Substitutions in a minibinder against the ribonuclease VapC

A phenylalanine on a helix of the bacterial ribonuclease VapC marks the target site, where hydrophobic side chains lie between an arginine on one side and several acidic residues on the other. The binder is an 80-residue miniprotein. Every structure and outcome here comes from computation, and none has been tested by experiment.

Target sequence: MKAIDTNILVRFLVNDDPPQAEQVRQLFSGAERQRATYFVPLLVVLESIWVLESAYQVGRNELIEVFSDLLLLPVLEFEQREAVQAMLQTAGNDPLDLPDLLIAKSALRNGCDCIVTFDKKAARSDAFELLTP

Starting binder sequence: VDIFEILESFDLDNLEDVSAALMALFSEGPFGGEASFYVLQFFFQYRRYRRSGNPKYKRAMYILYAKLKAYYRRRRRRRQ

The binder lays its third helix across the site, with Phe37 and Gln41 near the target's Phe12 and Arg25, Phe44 in the middle, and a run of arginines toward the target's Glu62 and Glu65. Its second helix reaches the target's Leu72 and Leu73. Each candidate is compared with the template, the best design so far, which at first is the starting binder. Substitutions always refer to the binder.

The first candidate is F37L+F44L, both in the third helix. Phe37 rests against the target's Phe12, Arg25, Phe28, Ser29, Leu73 and Val75, and Phe44 against Leu13, Val14 and Val66. The pair comes out behind in the prediction and is dropped. No reliable bound arrangement emerges. Shrinking both rings may leave too little hydrophobic surface buried, though this candidate cannot say which matters.

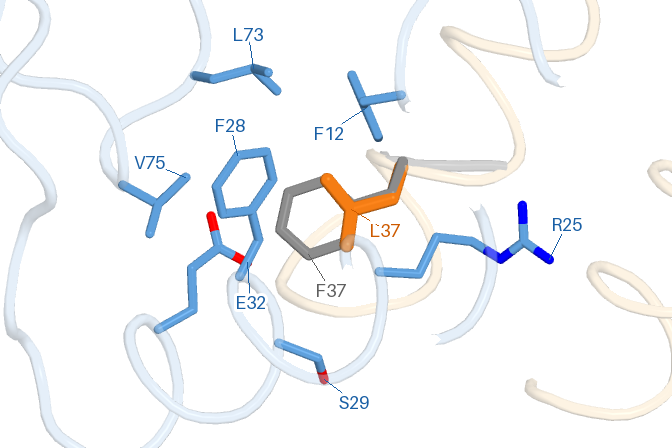
F37L among target residues including Phe12, Phe28 and Leu73, with the old side chain in gray, the new one in orange and the target's residues in blue. Here and below, any dashes link polar atoms that lie close in one sampled model; the description keeps to bonds found in a majority of the models.

R47Y replaces a third-helix arginine that lies along the target's Glu62 and Glu65 and forms salt bridges with Glu65 and Asp69. This candidate is predicted to bind far more tightly and becomes the template. Tyr47 stays against both glutamates, reaches the target's Val66 and hydrogen-bonds to Asp69. The binder's Arg51 now touches Gly59 and Glu62, although Arg48 loses its salt bridge to Glu62. Tyrosine probably suits this spot because its ring covers nonpolar surface while its hydroxyl still serves an acidic neighbor.

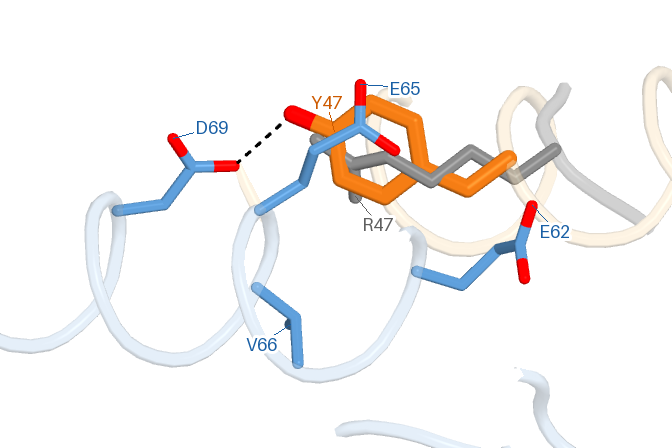
R47Y with the target's Glu62, Glu65, Val66 and Asp69.

In S27R+F43L, the outgoing Ser27 of the second helix only grazes the target's Leu72, and Phe43 of the third only grazes Asp69. The combination is superior by the score, and both substitutions enter the template. The new residues touch the same partners just as lightly, so the contacts offer no explanation, and neither substitution can be credited alone.

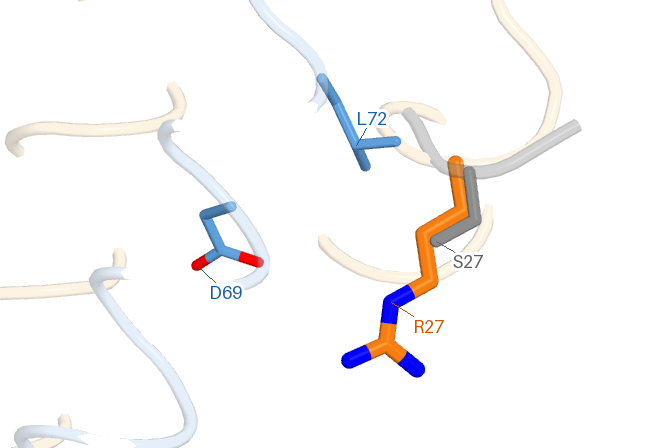
S27R with the target's Asp69 and Leu72.

Next is R48F+A60L. Arg48 hydrogen-bonds to the backbone of the target's Val14 and Tyr56, while Ala60, in the fourth helix, has only a glancing contact with Asn15. The candidate is predicted to bind worse and is set aside. Phe48 packs against the target's Val14, Val58 and Val66, and Leu60 stays marginal. The binder's Phe44 shifts away from Val14 toward Phe12 and Leu70. The added ring may crowd Phe44, although Leu60 could share the blame.

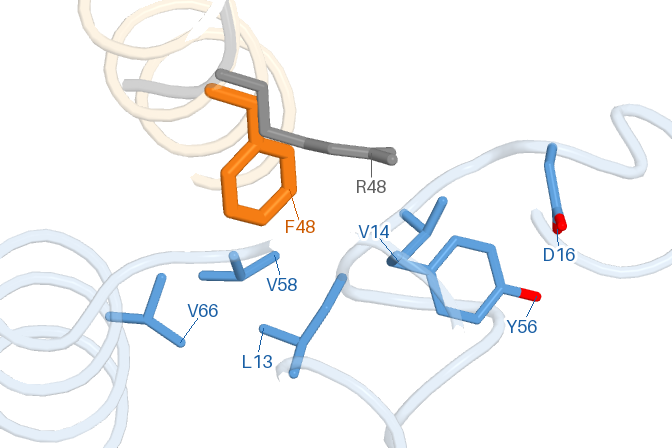
R48F with target residues including Val14, Tyr56, Val58 and Val66.

F37L now appears alone, shortening the side chain that spans the target's surface from Phe12 and Phe28 to Val75. The prediction is about level, so the template keeps Phe37. Leucine holds all the old contacts except Val75, which suggests that this patch does not need an aromatic ring. The setback with F37L+F44L therefore more likely reflects position 44, or the two substitutions together, though the template has changed since then.

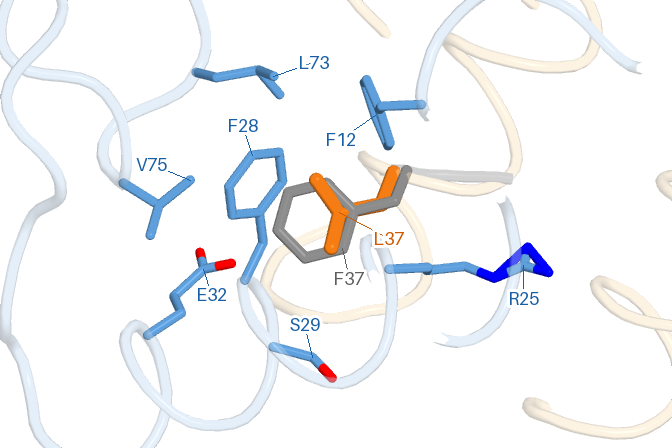
F37L with the target's Phe12, Arg25, Phe28, Leu73 and Val75.

Q41E+F44I alters the middle of the third helix. Gln41 lies against the target's Phe12 and Arg25, hydrogen-bonding to the backbone of the former and to the arginine, and Phe44 sits among Leu13, Val14, Val58 and Val66. The pair falls far behind in the prediction and is discarded. The binder finds no dependable placement. Glutamate cannot donate a hydrogen bond to a backbone carbonyl, and isoleucine is shorter than phenylalanine and less comfortable in a helix. Either could be responsible.

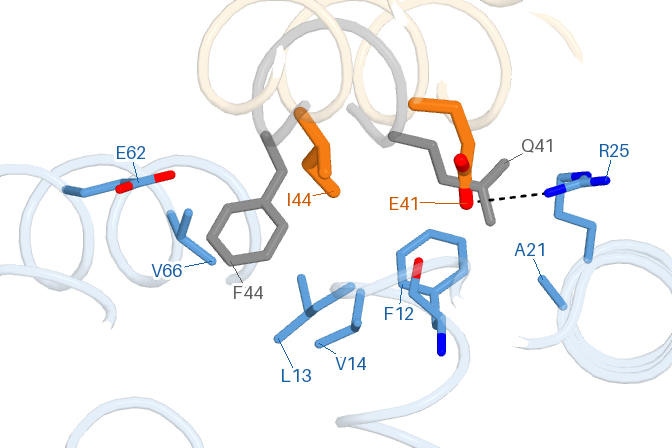
Q41E+F44I with target residues including Phe12, Leu13, Val14, Arg25 and Val66.

F26L+L43N changes Phe26, which reaches from the second helix to the target's Asp69, Leu72 and Leu73, and Leu43, which merely brushes Asp69. Predicted binding is essentially unchanged, and the template stays. Leu26 retains only Leu72, and Asn43 remains peripheral. Both positions appear to have some latitude.

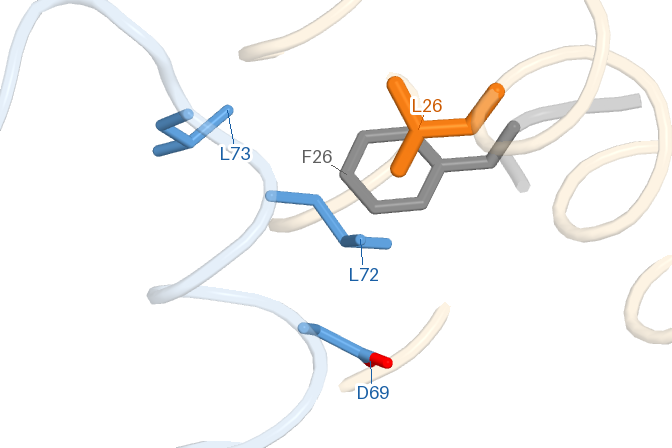
F26L with the target's Asp69, Leu72 and Leu73.

M23K+F26Y+F37L+L40V spans the second and third helices. Met23 hardly reaches the target's Asp69, Phe26 covers Asp69, Leu72 and Leu73, Phe37 occupies the patch by Phe12, and Leu40 meets Asp69, Leu70 and Leu73. The set is computed to be favorable and is carried forward whole. Lys23 forms a salt bridge with the target's Glu65, and Tyr26 adds a hydrogen bond to the backbone of Asp69. Leu37 gives up Val75, and Val40 gives up Leu70. The target's Arg25 trades its hydrogen bond with the binder's Gln41 for one with Tyr38, and the binder's Glu34 no longer sits near the like-charged Glu22. Better polar pairing may account for the gain, but no single substitution is shown to cause it.

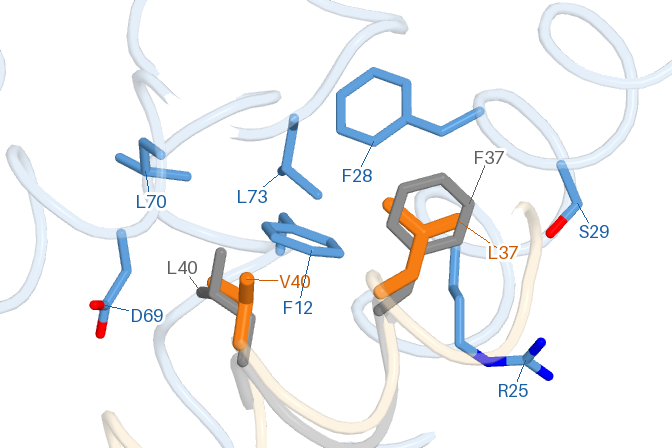
F37L and L40V with target residues including Phe12, Phe28, Asp69, Leu70 and Leu73.

In L37M+Y38E, the outgoing Leu37 touches the target's Phe12, Arg25, Phe28, Ser29 and Leu73, and Tyr38 both leans on Arg25 and hydrogen-bonds to it. This candidate is predicted to bind much more weakly and is not kept. Glu38 does form a salt bridge with Arg25, but Met37 loses Arg25 and Leu73. The binder's Ala35 moves against the target's Leu72, while Tyr26 loses Leu73 and its backbone hydrogen bond. This end of the binder seems to slip, and an exposed salt bridge may be poor compensation for the lost packing.

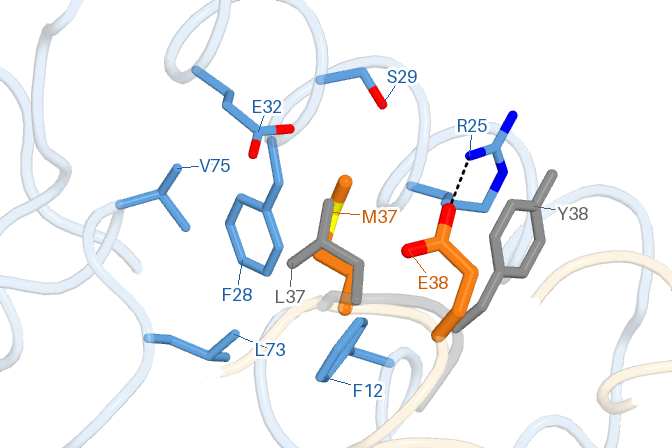
L37M+Y38E with target residues including Phe12, Arg25, Phe28 and Leu73.

Y26Q+E34K+L37H+Y47N comes next. Tyr26 rests on the target's Asp69, Leu72 and Leu73, Glu34 pairs with Arg25, Leu37 fills the patch by Phe12, and Tyr47 covers Glu62, Glu65 and Val66 while bonding to Asp69. The result is far inferior by the score, and the template stands. No trustworthy complex is obtained. Packing residues turn polar and a positive charge lands near Arg25, so there are several plausible causes that cannot be separated.

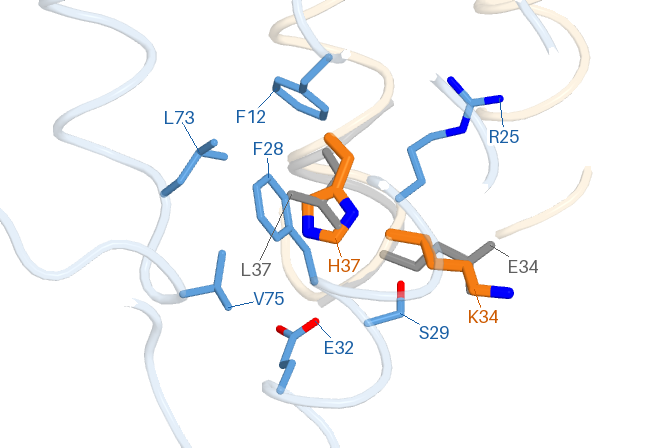
L37H and E34K with target residues including Phe12, Arg25, Phe28 and Glu32.

K23Y replaces the second-helix lysine that pairs with the target's Glu65. It comes out about even in the prediction, and Lys23 stays. Tyr23 makes only a faint contact with Asp69. The salt bridge is apparently dispensable, perhaps because water competes well for charges at the edge of an interface.

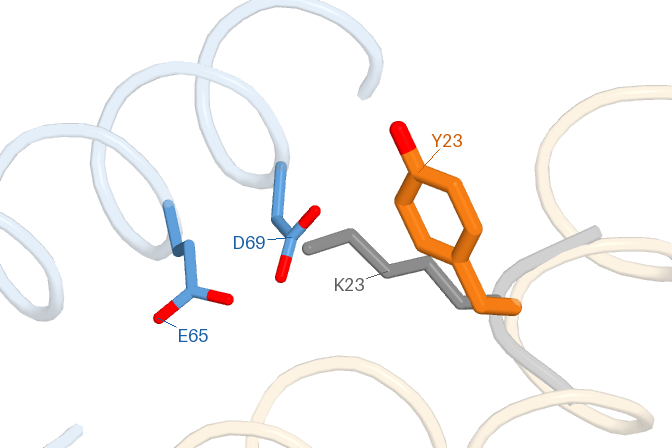
K23Y with the target's Glu65 and Asp69.

Y38W+R48M changes Tyr38, the hydrogen-bond partner of the target's Arg25, and Arg48, which lies against Tyr56 and bonds to its backbone. The pair is computed to be roughly neutral and is not adopted. Trp38 still leans on Arg25, and Met48 touches Val58 instead of Tyr56. Both hydrogen bonds disappear, so packing may be an adequate replacement. A flexible methionine may also fit position 48 more easily than the earlier phenylalanine.

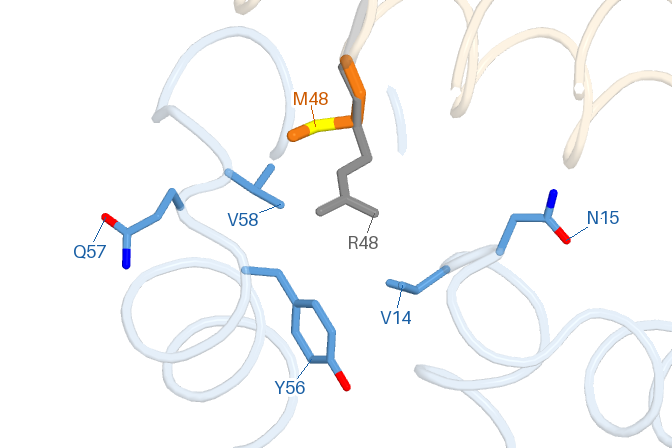
R48M with target residues including Val14, Tyr56 and Val58.

With L37H+Q45G, the residues replaced are Leu37, in the patch by the target's Phe12, and Gln45, which hydrogen-bonds to the backbone of Leu13. The candidate is computed to be unfavorable, leaving the template as it is. His37 gains a hydrogen bond to the target's Glu32 but loses Leu73, and Gly45 makes no lasting contact. A polar ring may suit the hydrophobic patch poorly, and glycine tends to loosen a helix, so either substitution could contribute.

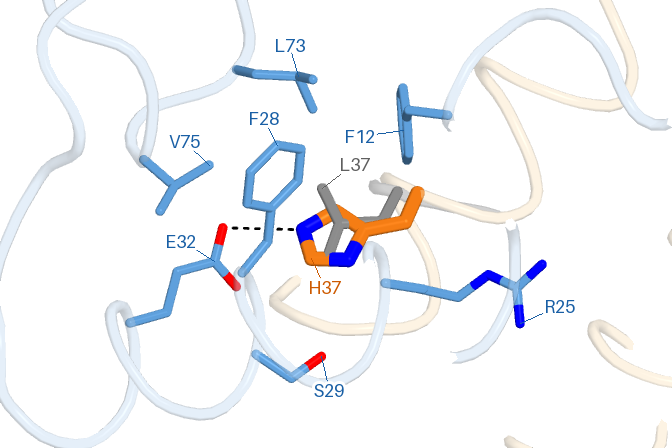
L37H with target residues including Phe12, Phe28, Glu32 and Leu73.

Q41R+R48M involves Gln41, which touches the target's Phe12 and bonds to its backbone, and again Arg48 beside Tyr56. The binder is predicted to bind about as well as before, and neither substitution is retained. Arg41 reproduces the glutamine's contacts, and Met48 again settles on Val58. Arginine and glutamine can both donate a hydrogen bond, unlike the glutamate tried earlier, which may be what position 41 requires.

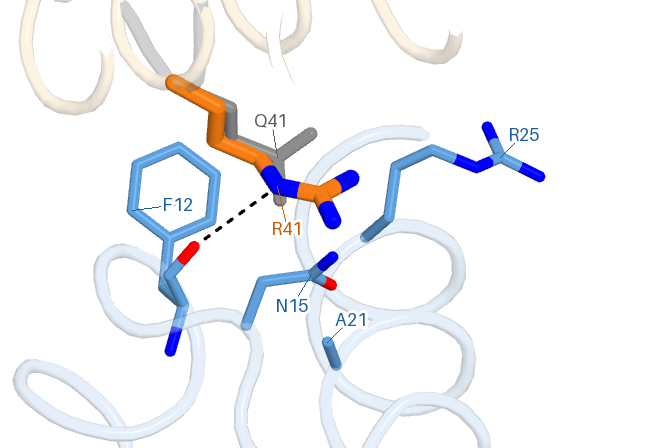
Q41R with the target's Phe12, Asn15, Ala21 and Arg25.

Y26W+R27K+Y47F+R51K is a set of conservative substitutions. Tyr26 bonds to the backbone of the target's Asp69 and covers Leu72 and Leu73, while Arg27 skims Leu72. Tyr47 bonds to Asp69 and covers Val66 and the neighboring glutamates, and Arg51 touches Gly59, pairs with Glu62 and bonds to the Gln57 backbone. The set is predicted to bind more weakly and is rejected. Trp26 loses its hydrogen bond and Leu73, Phe47 loses Asp69 and Val66, and Lys51 holds only Gln57. The binder's Lys27 and Lys23 gain salt bridges to Asp69, apparently without making up the difference. The loss at position 47 is consistent with a useful role for the tyrosine hydroxyl, but does not isolate it.

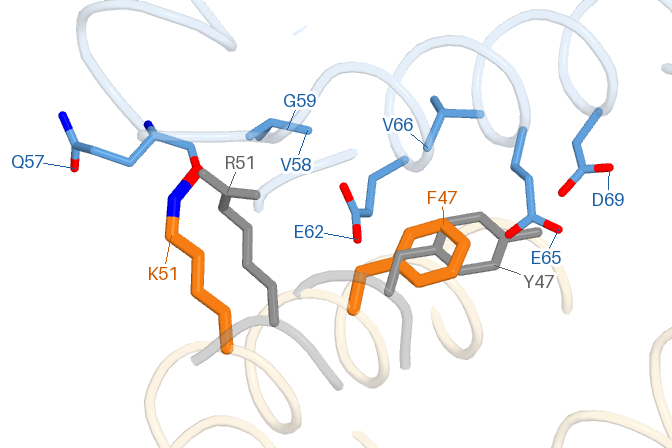
Y47F and R51K with target residues including Gln57, Glu62, Val66 and Asp69.

Y38W by itself replaces the tyrosine that lies on the target's Arg25 and hydrogen-bonds to it. The candidate is on a par with the template by the score, so Tyr38 remains. Trp38 keeps the packing without the bond, and the binder's Arg48 also loses its bond to the Tyr56 backbone. A ring against the arginine seems to be enough here.

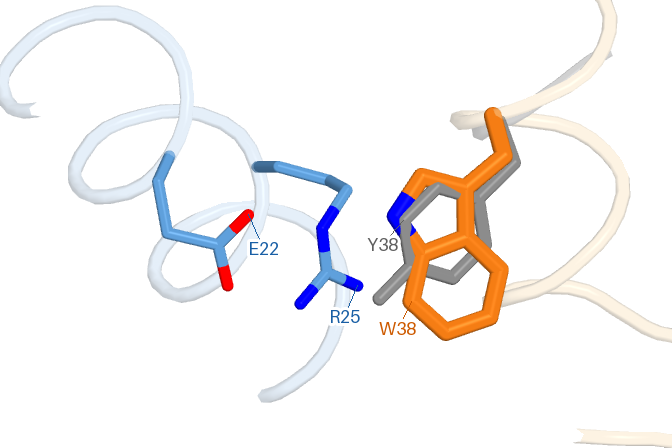
Y38W with the target's Glu22 and Arg25.

The best design overall is the template reached with M23K+F26Y+F37L+L40V, which also carries R47Y and S27R+F43L. It is predicted to bind far better than the starting binder, and its interface is modelled with confidence.

Final binder sequence: VDIFEILESFDLDNLEDVSAALKALYREGPFGGEASLYVVQFLFQYYRYRRSGNPKYKRAMYILYAKLKAYYRRRRRRRQ

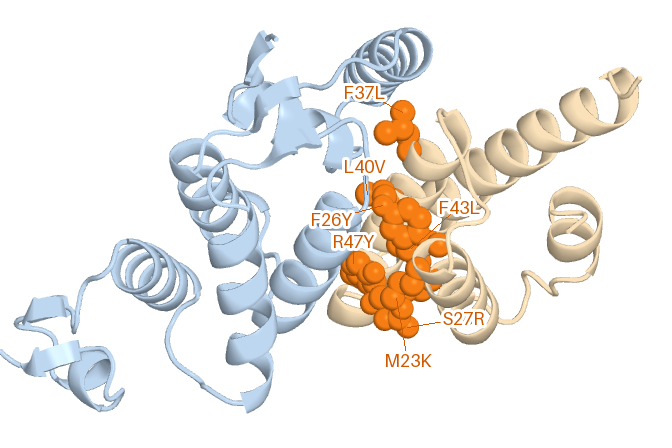
The whole final complex, with the target in pale blue, the binder in pale orange and the side chains that differ from the start as orange spheres.

The predictions favor a binder whose third helix carries most of the interface. The clearest preference is for tyrosine over arginine at position 47, covering the target's Val66 while bonding to Asp69. Position 37 does well with leucine or phenylalanine against the target's Phe12, Phe28 and Leu73. Phenylalanine is the safest choice at 44, over Leu13, Val14, Val58 and Val66, although its smaller replacements appear only alongside other substitutions. A hydrogen-bond donor at 41 and glutamine at 45 engage the backbone of the target's Phe12 and Leu13.

Around this core, the favored design has an aromatic ring at 38 against the target's Arg25, tyrosine at 26 and valine at 40 by Asp69 and Leu73, and arginines at 50 and 51 facing the glutamates. Positions 23 and 43 appear tolerant, and 48 accepts arginine or methionine. The predictions discourage combinations that shrink Phe44, make the packing residues polar, put glutamate at 38 or 41, add a ring at 48 or place glycine at 45. They give no support to trading well-fitted packing for an extra salt bridge.